# Interface variants of an antibody Fv against a GIY-YIG domain-containing protein

The target was a GIY-YIG domain-containing protein, and the sequence used may represent a single domain of it.

Target sequence: MEEKKETIQKNYTYILKCSDGTLYTGWTNDLTKRLKAHNDGRGARYTKTRRPVALAYYESFCSKEEAMRREYEIKHLTRKEKEKLIQNQKENPA

Starting Fv: VH: EVQLVQSGAEVKKPGSSVKVSCKASGGSFKFHLISWVRQAPGQGLEWMGGIQPISGGTNYAQKFQGRVTITADESTSTAYMELSSLRSEDTAVYYCAREPLLKTGSSSNDYSWGQGTLVTVSS VL: NFMLTQPHSVSESPGKTVTISCTRSSGSIGDNDVYWYQQRPGSAPTTVIYRNSYRPSGVPDRFSGSIDSSSNSASLTISGLKTEDEADYYCQSKGSVPWTTVFGGGTKLTVL

Computed backbone of the complex, before any changes:
Amino acid sequence: MEEKKETIQKNYTYILKCSDGTLYTGWTNDLTKRLKAHNDGRGARYTKTRRPVALAYYESFCSKEEAMRREYEIKHLTRKEKEKLIQNQKENPA
Amino acid sequence: EVQLVQSGAEVKKPGSSVKVSCKASGGSFKFHLISWVRQAPGQGLEWMGGIQPISGGTNYAQKFQGRVTITADESTSTAYMELSSLRSEDTAVYYCAREPLLKTGSSSNDYSWGQGTLVTVSS
Amino acid sequence: NFMLTQPHSVSESPGKTVTISCTRSSGSIGDNDVYWYQQRPGSAPTTVIYRNSYRPSGVPDRFSGSIDSSSNSASLTISGLKTEDEADYYCQSKGSVPWTTVFGGGTKLTVL
């Protein structure tokens, strides 16, 4: 899937690390607004009692449908598989 | 390349507060974790706390809880650390340090440090 | 919370190899990335190892990092020691609470 150059209308699938060490997966079209909502206690029931939360991983997409599909895929990974995804983020080549 | 530039050295009296700034040049704080670390003379590195600007979340070392406040202004790419109720034991060099939160599409600089800000607390 | 324990000092002759250990008191060393920093006198720290074993651009390949799960420790190894390697070295890792950070106590490397 070729990523299109859209300025501010990207869609995101993300993983949060919660205060109890658990991981939460979501999607959004506005990462900043969504992450602030989570830490304000307005994000999700799961994260409300597990604040502060931190962005641990994200992927961007041109379409909402792609982000939602990826969210579904990531939600069905085991904890170890999610951790591998987070830890195996590629470095910028030298 | 992102460089971190800190405010200048300060001399403070016991009981007062200090606020040190840390400005990122050449880039944005948005996807960074900004940590504040201090080093007393002849001592090791001591983590004070950190902020993730994109989420607004902060966390502080228990030793400094209640005395330290860390903030960030994303529009100016500047982080701040304020330490209150200063004591002579707070005499130290205060560093900010940045870590990219996600490595995908990020620069090769994985942990960069500001130049340090000497805070001297004396009567 | 956890602690990272390093030897207070190590010394070795130029051209030789040293290993600096970093032992984690609780939780698995392998579950959180380990970083190594070099600090020369009067200077800010600089990164020599990130994510357990990777070197930033500009760091010589004689610096290497490793993890040993059986001893719950990380190691910084410096081969072909040069006098310019004389510095303090710190390990660092994170806890389960977001961005909670712990530094080791630091190791003074003397090159004799």

Residues are numbered sequentially along each chain, and antibody residues are marked VH or VL. The site centred on a target strand running from A54 to Y58. It was bordered by a helix bearing T32, L35 and N39, by C18 and S19, and by the C-terminal stretch around Q89. All structures and binding effects described here were predicted computationally, and none was measured in an experiment.

## The rim at CDR-H1 and the light-chain loops

The first mutant combined VH K30G with VL G95N. VH K30 had only grazed target T32, and VL G95 had been similarly close to target K17. The pair was predicted to bind worse than the start and was dropped. No reliable pose emerged, so the loss could not be traced to either replacement.

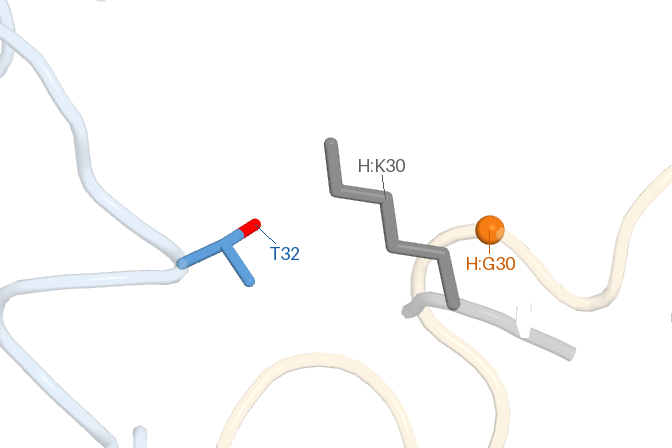
VH K30G beside target T32, with the old side chain in gray, the new one in orange and the target in blue. Each close-up shows one of several predicted models, with close polar atoms joined by dashes; a bond that most other predictions lack is treated as absent in the text.

VL D31N replaced an aspartate that had no consistent contact with the target. It was predicted to destabilize the complex, and the starting design was retained. The mutant could not be placed with confidence, and the contacts did not explain why removing this charge mattered.

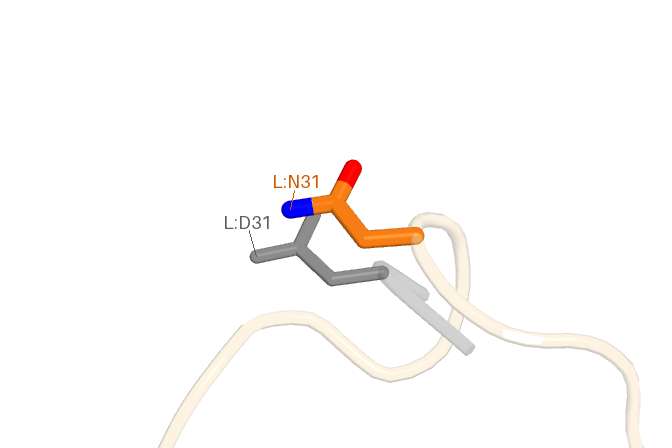
VL D31N, with no target residue near enough to be drawn.

## The central strand and its flanks

VH L102F altered a CDR-H3 leucine that lay against target A56, Y58 and Q89. Predicted to bind better, this mutant became the best design so far. The phenylalanine kept those partners and also reached target L55, suggesting that in this background the ring covered more of the strand's nonpolar surface.

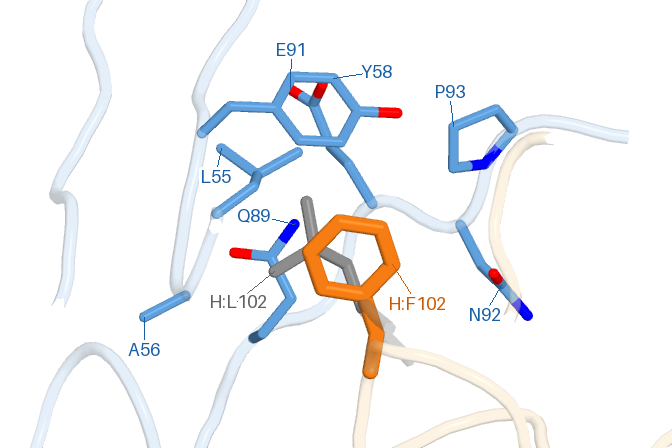
VH L102F with target L55, A56, Y58, Q89 and neighbouring residues.

In CDR-H2, VH I54Q replaced an isoleucine nestled among target T32, L35 and L55, where helix meets strand. Predicted binding was far worse than for the best design so far, and the isoleucine stayed. No dependable pose was obtained, but a polar amide would plausibly be a poor partner for the two leucines.

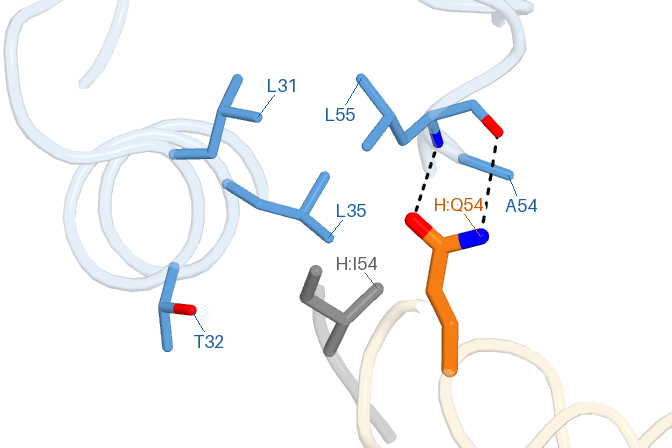
VH I54Q among target L31, T32, L35, A54 and L55.

VL V97L lengthened a CDR-L3 side chain that brushed target S19. The predicted stability of the complex was essentially unchanged, and the replacement was not kept. The leucine rested more fully on S19 and VH T104 gained contact with target K90, but VL P98 lost target C18 and S19. These gains and losses may have cancelled.

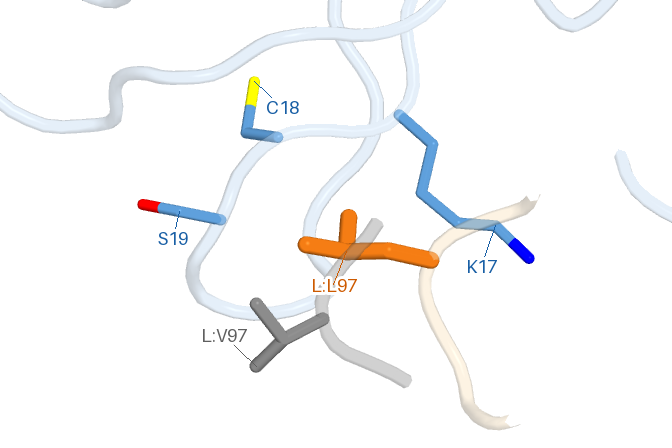
VL V97L beside target K17, C18 and S19.

## CDR-H2 between helix and strand

VH G57S added a side chain where glycine had made only glancing contact with target N39 and P52. The mutant was predicted to bind worse and was set aside. Although the serine hydrogen-bonded to the backbone of target V53 and met A54, VH F31 lost target P93 and VL P98 lost target C18 and S19. The new bond apparently did not repay the cost of accommodating it.

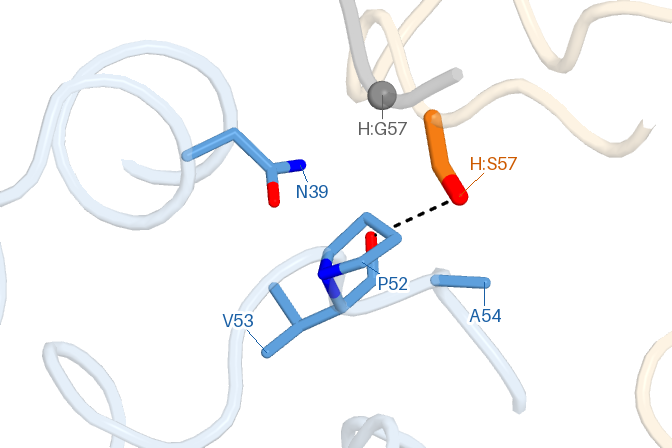
VH G57S with target N39, P52, V53 and A54.

The adjacent replacement, VH T58M, involved a threonine at the fringe of target P52. Predicted binding stayed about level, so threonine was retained. Methionine made the same marginal contact, suggesting that its extra length found little to engage.

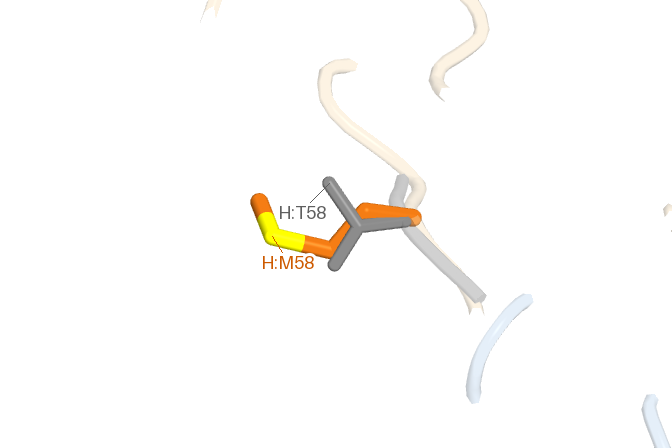
VH T58M, with no target residue within drawing range.

VH N59V exchanged an asparagine, also just within reach of target P52, for a nonpolar residue. This too was predicted to be roughly neutral and was not carried forward. Valine remained peripheral, while the contacts of VH F31 with target P93 and VL W99 with target P52 disappeared at little apparent cost.

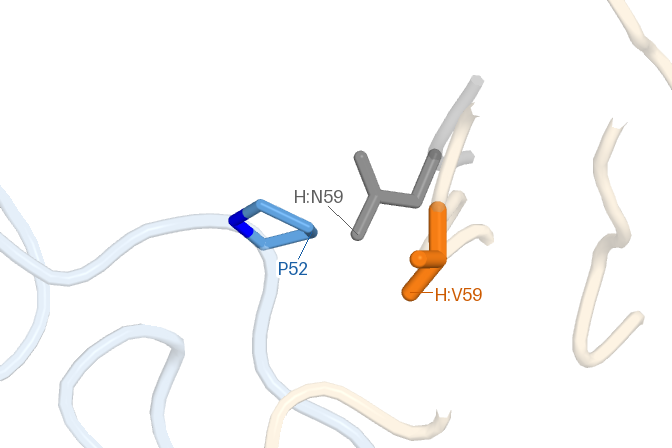
VH N59V near target P52.

VH I54M returned to the isoleucine seated against target T32, L35 and L55. The replacement was predicted to destabilize the complex severely and was rejected. It yielded no trustworthy pose. Since both methionine and glutamine fared badly, hydrophobicity alone seemed insufficient, and the compact, branched shape of isoleucine probably mattered.

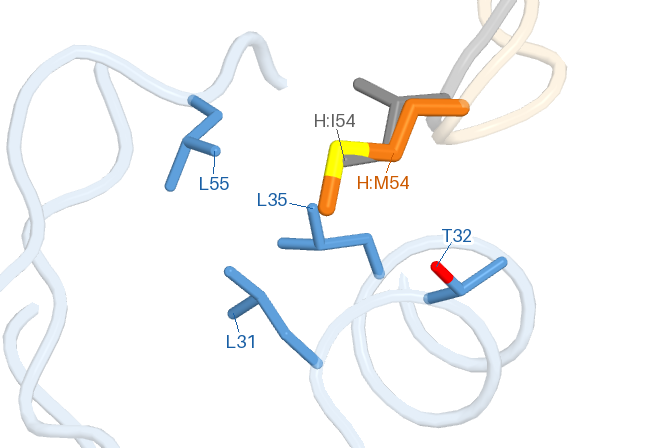
VH I54M among target L31, T32, L35 and L55.

VH Q52E placed a negative charge at a position that contacted target A54 and hydrogen-bonded to the backbone of L55. It was predicted to stabilize the complex and joined VH L102F in the best design so far. Glutamate preserved both interactions, although VH F31 lost target P93, VL P98 lost target S19, and VH T104 lost a hydrogen bond to the target Q89 backbone. A carboxylate may accept a stronger hydrogen bond than an amide does, but the contacts alone did not account for the gain.

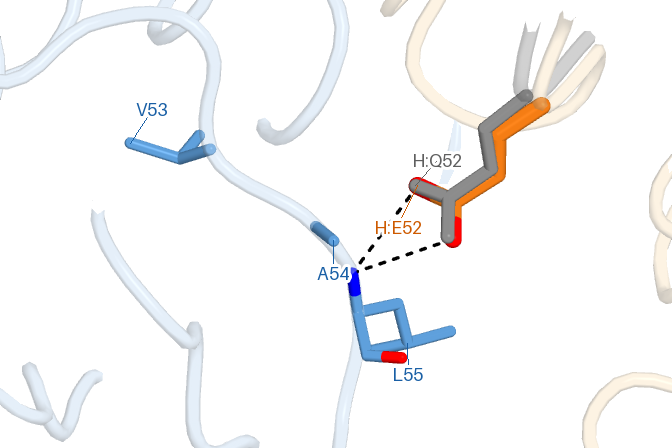
VH Q52E alongside target V53, A54 and L55.

## The surfaces under CDR-H3 and CDR-L3

VH F102L restored leucine where phenylalanine now spanned target L55 to Y58 and touched Q89. In the presence of VH E52, the reversion was predicted to bind better, and it was adopted. The pose shifted, with leucine giving up target Y57 and reaching P93. VL P98 gained target S19 and P52, whereas VH I54 lost target L55 and the VH S55 backbone lost its hydrogen bond to target N39. The preferred size at VH 102 thus appeared to depend on the surrounding residues and on how the Fv was seated.

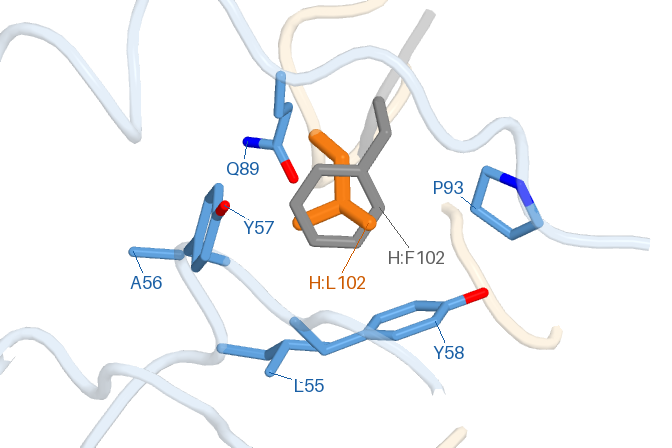
VH F102L with target L55 to Y58, Q89 and P93.

VL P98W replaced a proline that fitted against target C18, S19, P52 and A54. A large loss of predicted binding followed, and proline was kept. Tryptophan retained only A54, while VH L102 lost target L55 and VL W99 lost target V53. The bulky indole probably could not occupy the same niche, and proline's constrained backbone may also have shaped the loop.

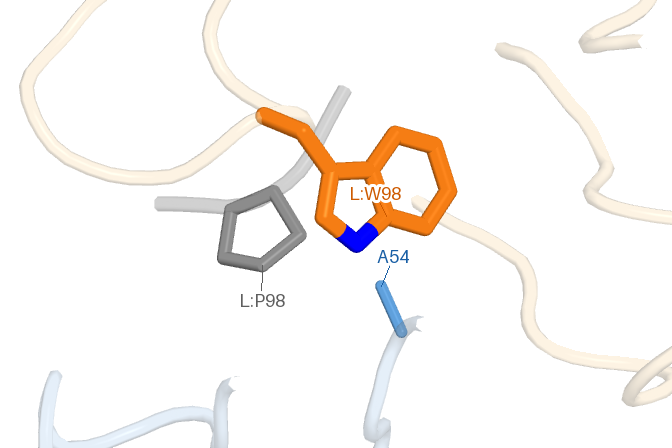
VL P98W near target A54, with the earlier binder superimposed on the new pose.

The next mutant paired VH K103A with VL S96G. The lysine had leaned on target Q87, and the serine had skimmed target K17, C18 and S19. Together the replacements were predicted to destabilize the complex greatly, and neither was retained. The pose was uncertain. Loss of the lysine contact or a more flexible CDR-L3 could have contributed, but their effects were not separated.

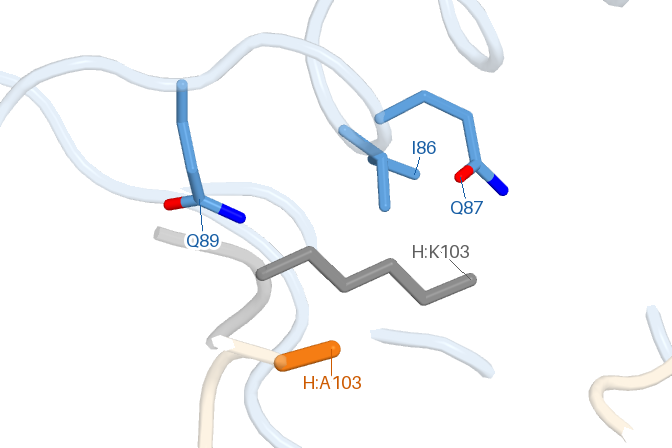
VH K103A near target I86, Q87 and Q89, with the mutant superimposed on the earlier pose.

VH G105S was combined with VL W99F. The glycine had no persistent target partner, whereas the tryptophan covered target P52, V53 and A54. This mutant was predicted to bind better and became the best design so far. Serine likewise made no lasting contact, and phenylalanine kept P52 and A54. A smaller ring may have fitted more easily, or serine may have restrained CDR-H3, but neither could be credited alone.

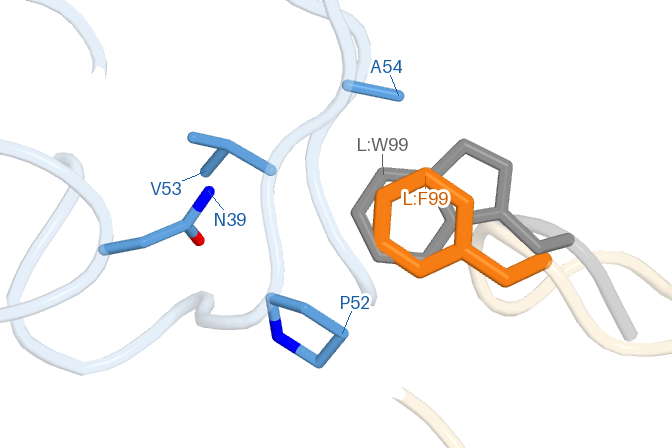
VL W99F with target N39, P52, V53 and A54.

VH L101I/L102F changed adjacent leucines, the first by then only lightly touching target L55 and the second lying against L55, A56, Y58 and Q89. The pair was predicted to stabilize the complex and was kept. VH I101 engaged L55 more fully, and VH F102 met L55, Y58, Q89 and E91. The VH S55 backbone regained its hydrogen bond to target N39, although VH K103 lost target Q87 and VH D110 approached the like-charged target E91. The isoleucine may have helped seat the ring, but neither replacement was tested alone in this background.

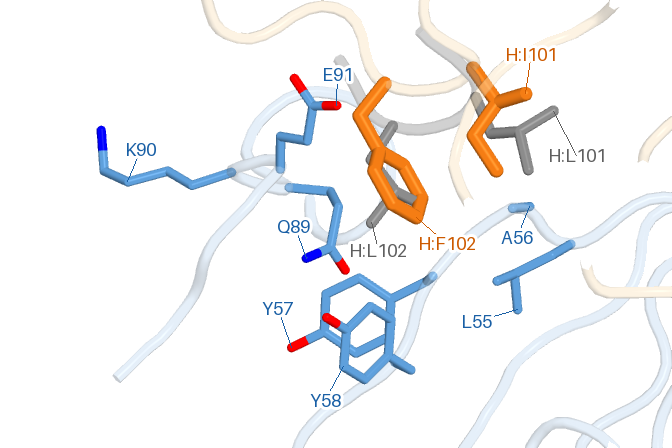
VH L101I/L102F with target L55 to Y58 and Q89 to E91.

## The interface as a whole

This last mutant was the best design overall, carrying VH Q52E/L101I/L102F/G105S and VL W99F. It was predicted to bind far better than the start, and its interface was modelled with confidence.

Final Fv: VH: EVQLVQSGAEVKKPGSSVKVSCKASGGSFKFHLISWVRQAPGQGLEWMGGIEPISGGTNYAQKFQGRVTITADESTSTAYMELSSLRSEDTAVYYCAREPIFKTSSSSNDYSWGQGTLVTVSS VL: NFMLTQPHSVSESPGKTVTISCTRSSGSIGDNDVYWYQQRPGSAPTTVIYRNSYRPSGVPDRFSGSIDSSSNSASLTISGLKTEDEADYYCQSKGSVPFTTVFGGGTKLTVL

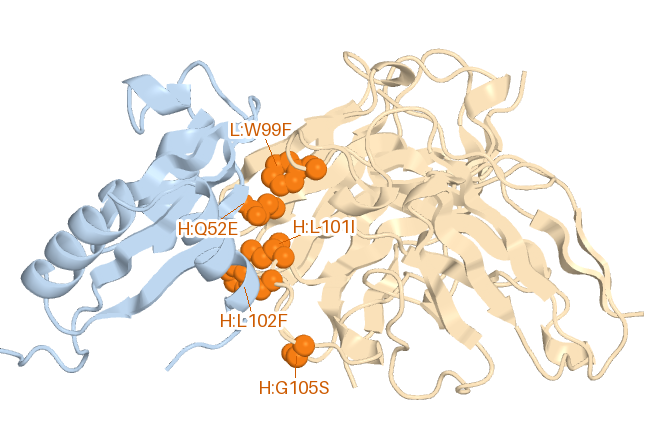
The final complex, with the target in pale blue, the Fv in pale orange and side chains that differ from the start as orange spheres.

The predictions favored nonpolar coverage of the target strand around L55 and Y58, supplied by VH F31, I101 and F102. Either leucine or phenylalanine could be preferred at VH 102, so that choice was best judged in context. The junction of helix and strand called for isoleucine at VH 54. The surface around target P52 and A54 suited proline at VL 98 followed by an aromatic residue, phenylalanine in the best design.

Hydrogen bonds, mostly to the target backbone, completed the modelled interface. Glutamate was favored over glutamine at VH 52 opposite target L55, while the small polar VH S55 bonded to target N39, and VH T104 to the backbone of target Q89 and E91.

The predictions argued against long, flexible side chains at VH 54, tryptophan at VL 98 and serine in place of VH G57, and offered no reward for the replacements at VH 58, VH 59 or VL 97. Sparse contact did not make a position safe to change: VL D31N was disfavored, as were both paired mutants that exchanged a VH lysine for a small residue while altering CDR-L3.